# Shaping a Minibinder for YtxJ

How can one small protein complement a surface that mixes nonpolar side chains, polar groups and both kinds of charge? That is the problem posed by this site on YtxJ, a bacillithiol system redox-active protein from a Planctomycetota bacterium. Covering nonpolar surface is generally favorable, but polar groups that lose their surrounding water need new partners.

Target sequence: MPRSRAAAKLRGMTTRRITTKHEYEASFQAPLFLLFKHSPTCPISARAFREYEIFAAAHADVPTAWVHVIDERPLARDASARTGVEHQSPQALLLAHGKAVWNASHDAISRTSLAAACGAQRS

Starting 86-residue binder: QRLDVHLRGLSREKAERILEEKRDELLRLARENTGDSEIESVGLLAPYYDPVNDDNEIYFLLRSKSGDSYYALVKNDGRIRFFKYQ

Computed backbone of the complex, before any changes:
Amino acid sequence: MPRSRAAAKLRGMTTRRITTKHEYEASFQAPLFLLFKHSPTCPISARAFREYEIFAAAHADVPTAWVHVIDERPLARDASARTGVEHQSPQALLLAHGKAVWNASHDAISRTSLAAACGAQRS
Amino acid sequence: QRLDVHLRGLSREKAERILEEKRDELLRLARENTGDSEIESVGLLAPYYDPVNDDNEIYFLLRSKSGDSYYALVKNDGRIRFFKYQ
């Protein structure tokens, strides 16, 4: 629940966009990180991103950020090279100490599937 | 531009059947619409179905020998549009 306008604004920033290599590398150093690949002009990506945003708002304890597959294409493609997960857009990668332990693309991305994947990693 | 299909009662299984039946037509339409004659393959990205509003869509992924990719959006009445897939 939003408590103040400042708190609500800060809470909304939990779905931040990665725009630098430094931010990107940090996602691979974390014990757990949900990395989302997004193409904002694509309807299939927009549908999945809405589900991702709903998930992120409900699970503030899961570190997460998204990368723009066009504007940050080298980072989006590097994520596939490092993890061995074929590039898709949209795509969610759940990283545990830099290793992809779960992924989903397109309509497989939902608030439910994201929650289940993160829950499985914490059990 | 249209595929001769309708999406009433859409399911993943129906979407797969449409892909199998319309593969060559999808490739031809994709090449014509994108101007990329090197498009070689098409696969299923996602079906979306909304039984409340009978609002159904299929997205297909098209890949080119050039390294480019595209998606096709098919609507209830078979209308089809093509876009860059990134």

Every structure and outcome here is computed, with nothing measured in a laboratory. Each trial alters the current lead, the best design so far, and is compared with it. Substitutions always refer to the binder.

## Trial 1: G43S

What happens when Gly43, in strand 1, gains a side chain?

Prediction: Binding is weaker. Gly43 has no steady target contact, and the serine variant has no reliable pose. Contacts offer no explanation, though the fold may need glycine's small size or flexibility.

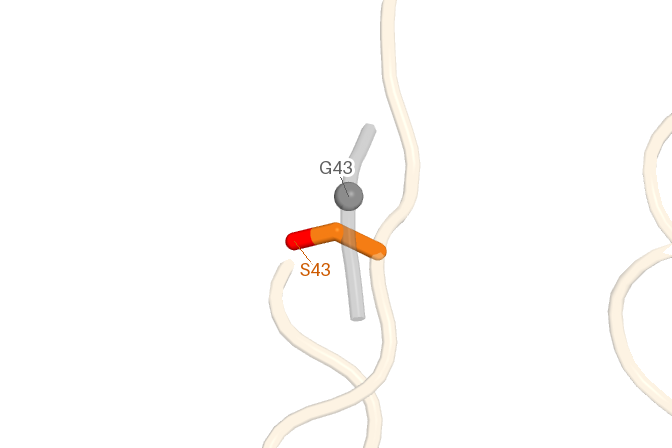
G43S, with no target residue near enough to draw; close-ups show old side chains in gray, new ones in orange and target residues in blue. Each close-up shows one of several predicted models, with close polar atoms joined by dashes; a bond that most other predictions lack is treated as absent in the text.

## Trial 2: L45N and A46V

How do these neighboring strand 1 substitutions fare together?

Prediction: The pair is severely damaging, leaving the pose uncertain. In the current lead, Leu45 rests against target Ile44 and His106, and Ala46 against target Asp107. Asparagine may be too polar or valine too bulky; their effects cannot be separated.

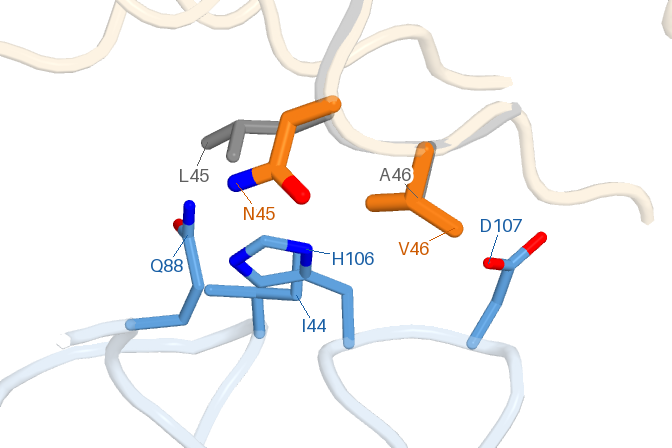
L45N and A46V overlaid on the earlier pose, with target Ile44, Gln88, His106 and Asp107.

## Trial 3: L61I

Can isoleucine replace its isomer in strand 2?

Prediction: The variant is less likely to bind, and the model cannot place it confidently. Leu61 makes no consistent target contact, so the cost may come from branching nearer the backbone, which could disturb local packing.

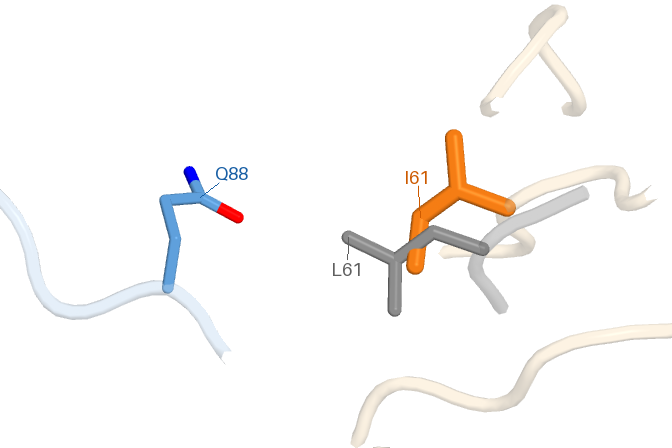
L61I beside target Gln88.

## Trial 4: L61T

What about threonine at the same position?

Prediction: Binding is much weaker, again without a dependable pose. Threonine branches like isoleucine but is smaller and polar, suggesting that both leucine's shape and its nonpolar bulk matter.

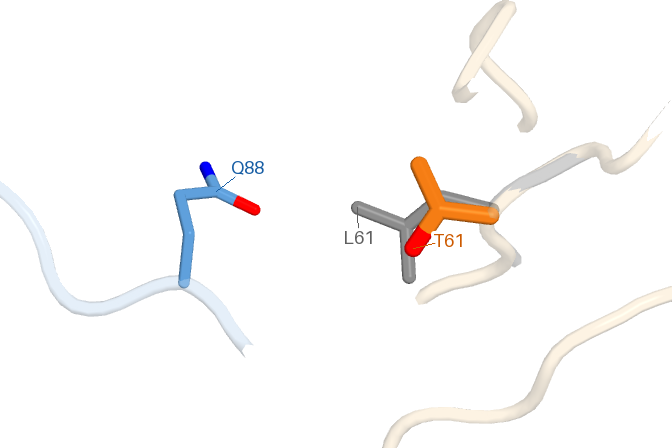
L61T overlaid on the earlier pose, near target Gln88.

## Trial 5: R12Y

What follows from putting an aromatic ring at position 12 in helix 1?

Prediction: Binding weakens and the pose becomes doubtful. Arg12 forms a salt bridge with target Asp107, a charge pairing that neutral tyrosine cannot reproduce.

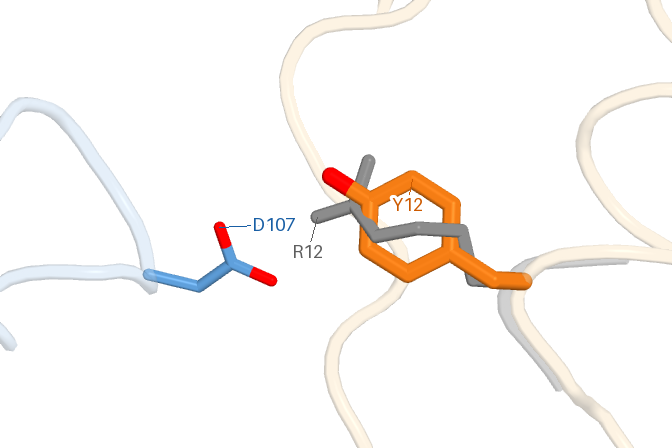
R12Y overlaid on the earlier pose, with target Asp107.

## Trial 6: Y48H

How does a smaller ring perform in strand 1?

Prediction: It is highly damaging, and no convincing pose emerges. Tyr48 lies against target Ile44, Arg47 and Asp107. The more polar histidine probably covers this surface less well.

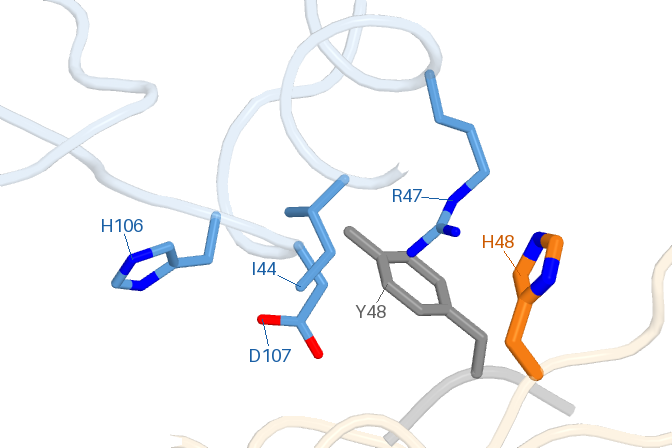
Y48H with target Ile44, Arg47, His106 and Asp107.

## Trial 7: Y85F

What is the effect of removing the hydroxyl from loop residue Tyr85?

Prediction: Binding becomes far less likely, with no trustworthy pose. Tyr85 hydrogen-bonds to target Gln88, His106 and the Ser89 backbone. Phenylalanine keeps the ring, so the missing polar tip is the likely cause.

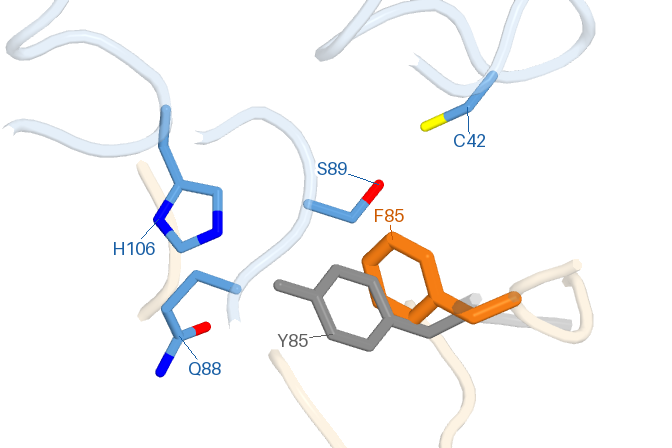
Y85F overlaid on the earlier pose, with target Cys42, Gln88, Ser89 and His106.

## Trial 8: R12Y and Y85W

What if tyrosine in helix 1 accompanies tryptophan in the loop?

Prediction: Binding is much weaker, and placement is unreliable. The charge facing target Asp107 and the hydroxyl at position 85 both disappear. R12Y alone costs less, hinting that tryptophan's larger ring and differently placed donor add to the harm.

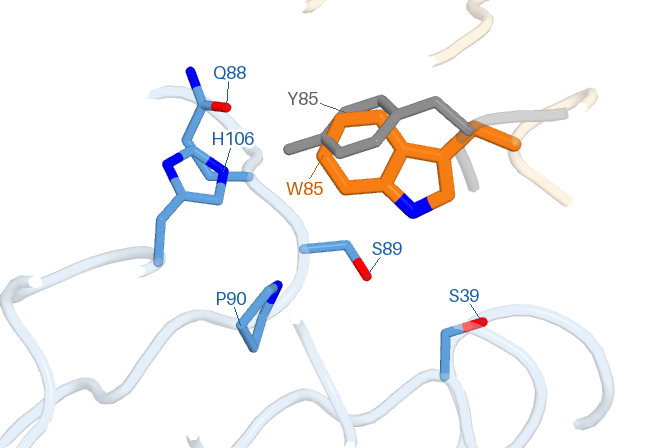
Y85W overlaid on the earlier pose, with target Ser39, Gln88, Ser89, Pro90 and His106.

## Trial 9: Y71K

Does lysine suit position 71 in strand 3?

Prediction: The substitution is strongly damaging, leaving the pose unresolved. Tyr71 packs against target Cys42, and a flexible, charged chain is probably a poor replacement for that broad ring.

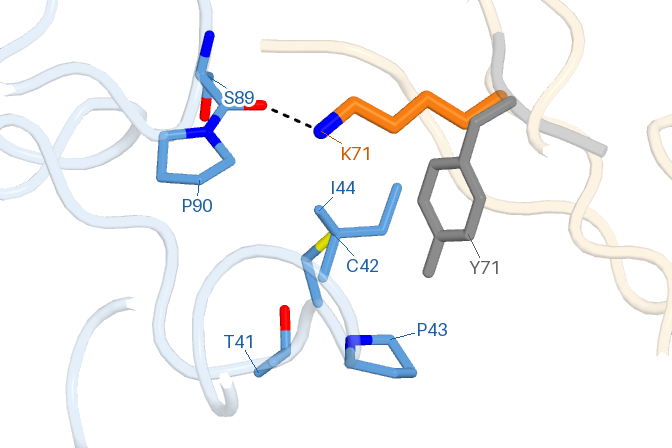
Y71K near target Cys42, Pro43 and Ile44.

## Trial 10: N56A

What comes of trimming Asn56 in strand 2?

Prediction: Binding is stronger, and this variant becomes the current lead. Neither side chain steadily touches the target, and binder Tyr48 even loses contact with target Ile44. The contacts do not explain the gain, which may arise within the binder.

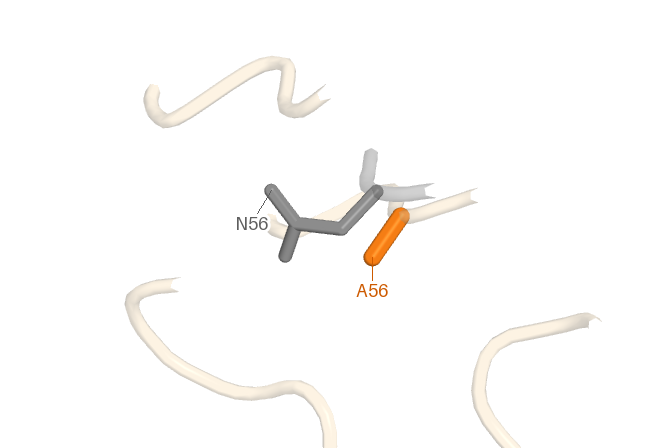
N56A, with no target residue close enough to show.

## Trial 11: P47L and L73Q

How do substitutions in strands 1 and 3 combine?

Prediction: The variant is far less likely to bind. Pro47 only grazes target Asp107, whereas Leu47 hydrogen-bonds to it through the backbone, using a chain no longer constrained by proline's ring. Gln73 brushes target Pro43, where Leu73 has no steady contact. However, binder Gln86 loses a backbone hydrogen bond to target Arg77. This trial alone cannot assign blame.

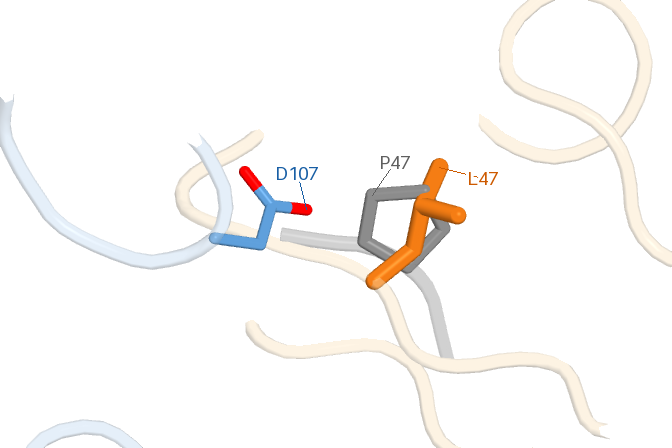
P47L beside target Asp107.

## Trial 12: L73Q

What does the strand 3 substitution do alone?

Prediction: It is advantageous and joins N56A in the current lead. Its faint new contact with target Pro43 hardly explains the gain. The comparison does implicate P47L in the previous loss, perhaps because proline holds strand 1 in a useful shape.

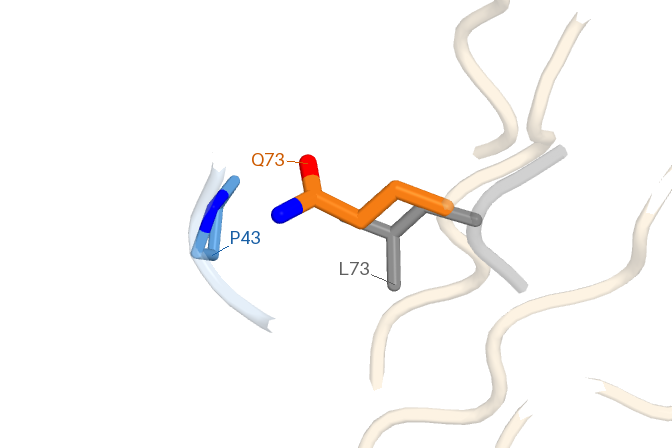
L73Q beside target Pro43.

## Trial 13: Y48H

How does histidine at position 48 behave in the updated lead?

Prediction: Binding is again much weaker. Like Tyr48, His48 packs against target Arg47, but it exchanges packing on target Asp107 for a hydrogen bond. Meanwhile, binder Arg12 and Glu57 lose their salt bridges to Asp107 and Arg47, respectively, and binder Ala46 loses contact with Asp107. Tyrosine thus appears to support the surrounding network.

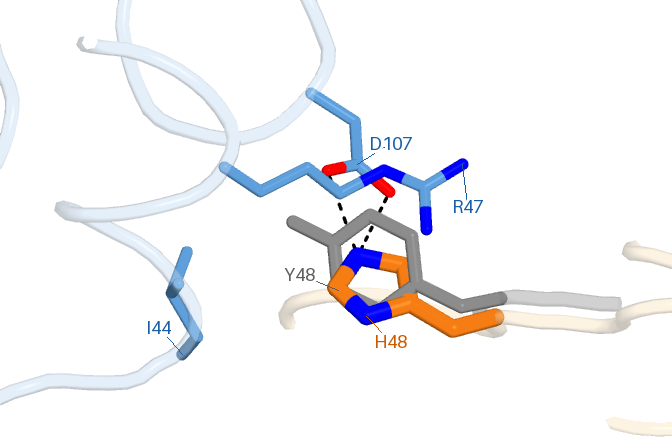
Y48H with target Ile44, Arg47 and Asp107.

## Trial 14: R12L and Y59K

What happens when helix 1 loses a positive charge and strand 2 gains one?

Prediction: The combination is very damaging, with no credible pose. Leucine cannot form Arg12's salt bridge to target Asp107, and lysine replaces the ring covering target Pro43 and Ile44. Either could contribute.

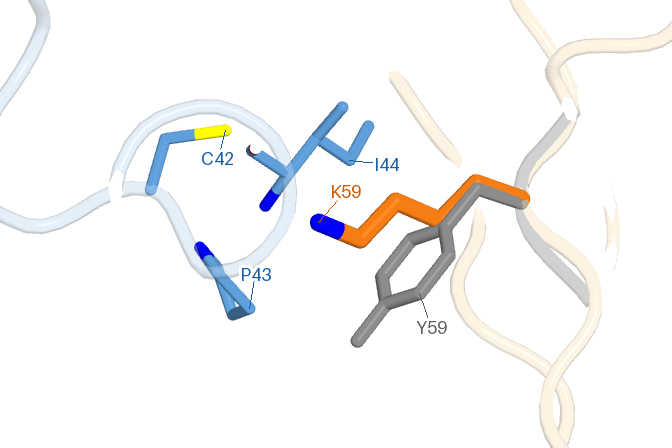
Y59K overlaid on the earlier pose, with target Cys42, Pro43 and Ile44.

## Trial 15: Y59R

How does arginine alone fare at this strand 2 position?

Prediction: Binding is far less likely, and the pose remains uncertain. Target Pro43 and Ile44 are nonpolar and probably favor Tyr59's ring over a charge, a reading also consistent with the lysine variant.

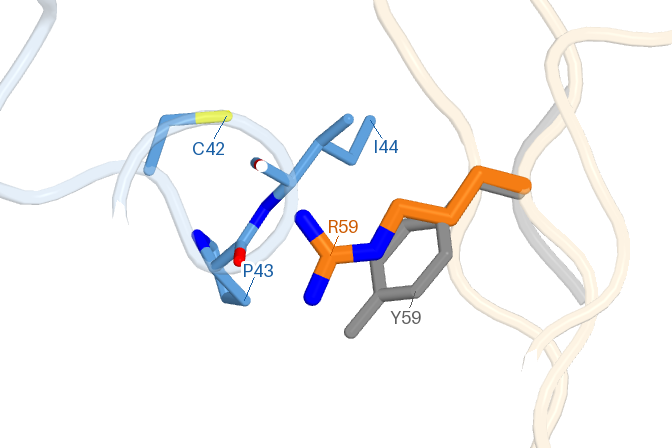
Y59R overlaid on the earlier pose, with target Cys42, Pro43 and Ile44.

## Trial 16: I58L and N76Q

What do conservative substitutions in strand 2 and a loop produce?

Prediction: Binding strengthens, and both enter the current lead. Neither position steadily contacts the target before or after. An effect on the binder's own structure is plausible, but neither substitution can be credited individually.

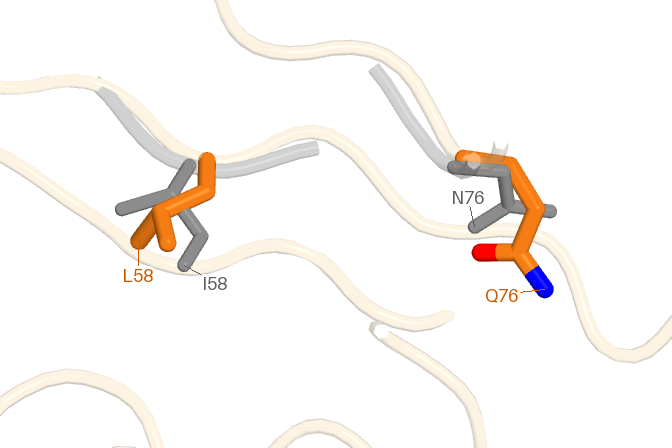
I58L and N76Q, with no target residue near enough to draw.

## Trial 17: E57V and R63K

What results from changing these charged strand 2 residues together?

Prediction: Binding is much weaker. The salt bridges from Glu57 to target Arg47 and from Arg63 to target Glu86 dwindle to glancing contacts. Valine has no charge, while lysine keeps its charge but has less reach than arginine. New packing between binder Tyr71 and target Ile44 does not compensate, and the individual costs are unknown.

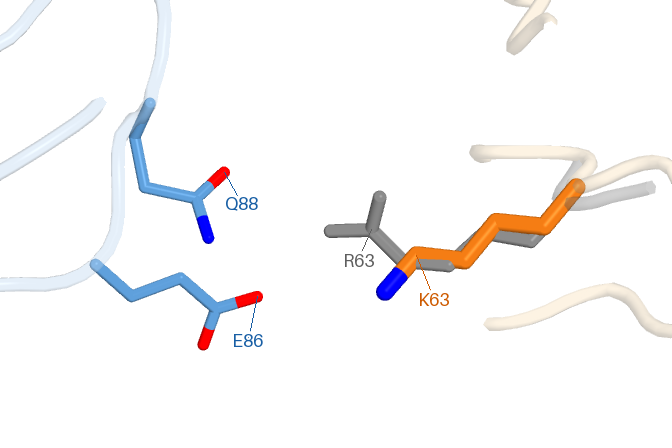
R63K with target Glu86 and Gln88.

## The resulting design

The best design comes from trial 16 and carries N56A, I58L, L73Q and N76Q. Its interface is modelled confidently, and its predicted binding is much stronger than the starting binder's.

Final sequence: QRLDVHLRGLSREKAERILEEKRDELLRLARENTGDSEIESVGLLAPYYDPVNDDAELYFLLRSKSGDSYYAQVKQDGRIRFFKYQ

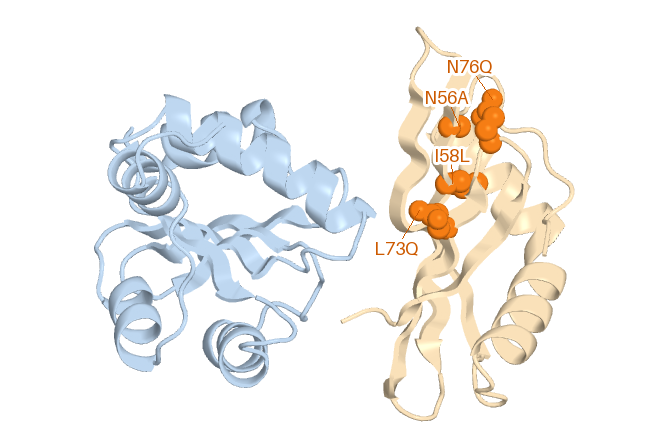
The final complex, with the target in pale blue, the binder in pale orange and substituted side chains as orange spheres.

## What this target wants

The predictions favor nonpolar cover over target Cys42, Pro43 and Ile44, supplied by binder Tyr71, Tyr59 and Leu45. Around this patch they favor matched charges: binder Arg12, Glu57 and Arg63 opposite target Asp107, Arg47 and Glu86, although the latter pairings are tested only together.

They also favor tyrosine at binder position 48, against target Arg47 and Asp107, and at 85, where its hydroxyl can serve the polar cluster of target Gln88, Ser89 and His106. Binder Ala46 rests on target Asp107, while the untested binder Gln86 engages target Ile70, Arg73, Arg77 and His87.

The modelled results argue against positive charges at binder positions 59 and 71, losing the salt bridges, or replacing binder Gly43, Pro47 and Leu61 merely because they show little target contact. The predicted gains come from positions with little or no such contact, while the main interface side chains stay in place.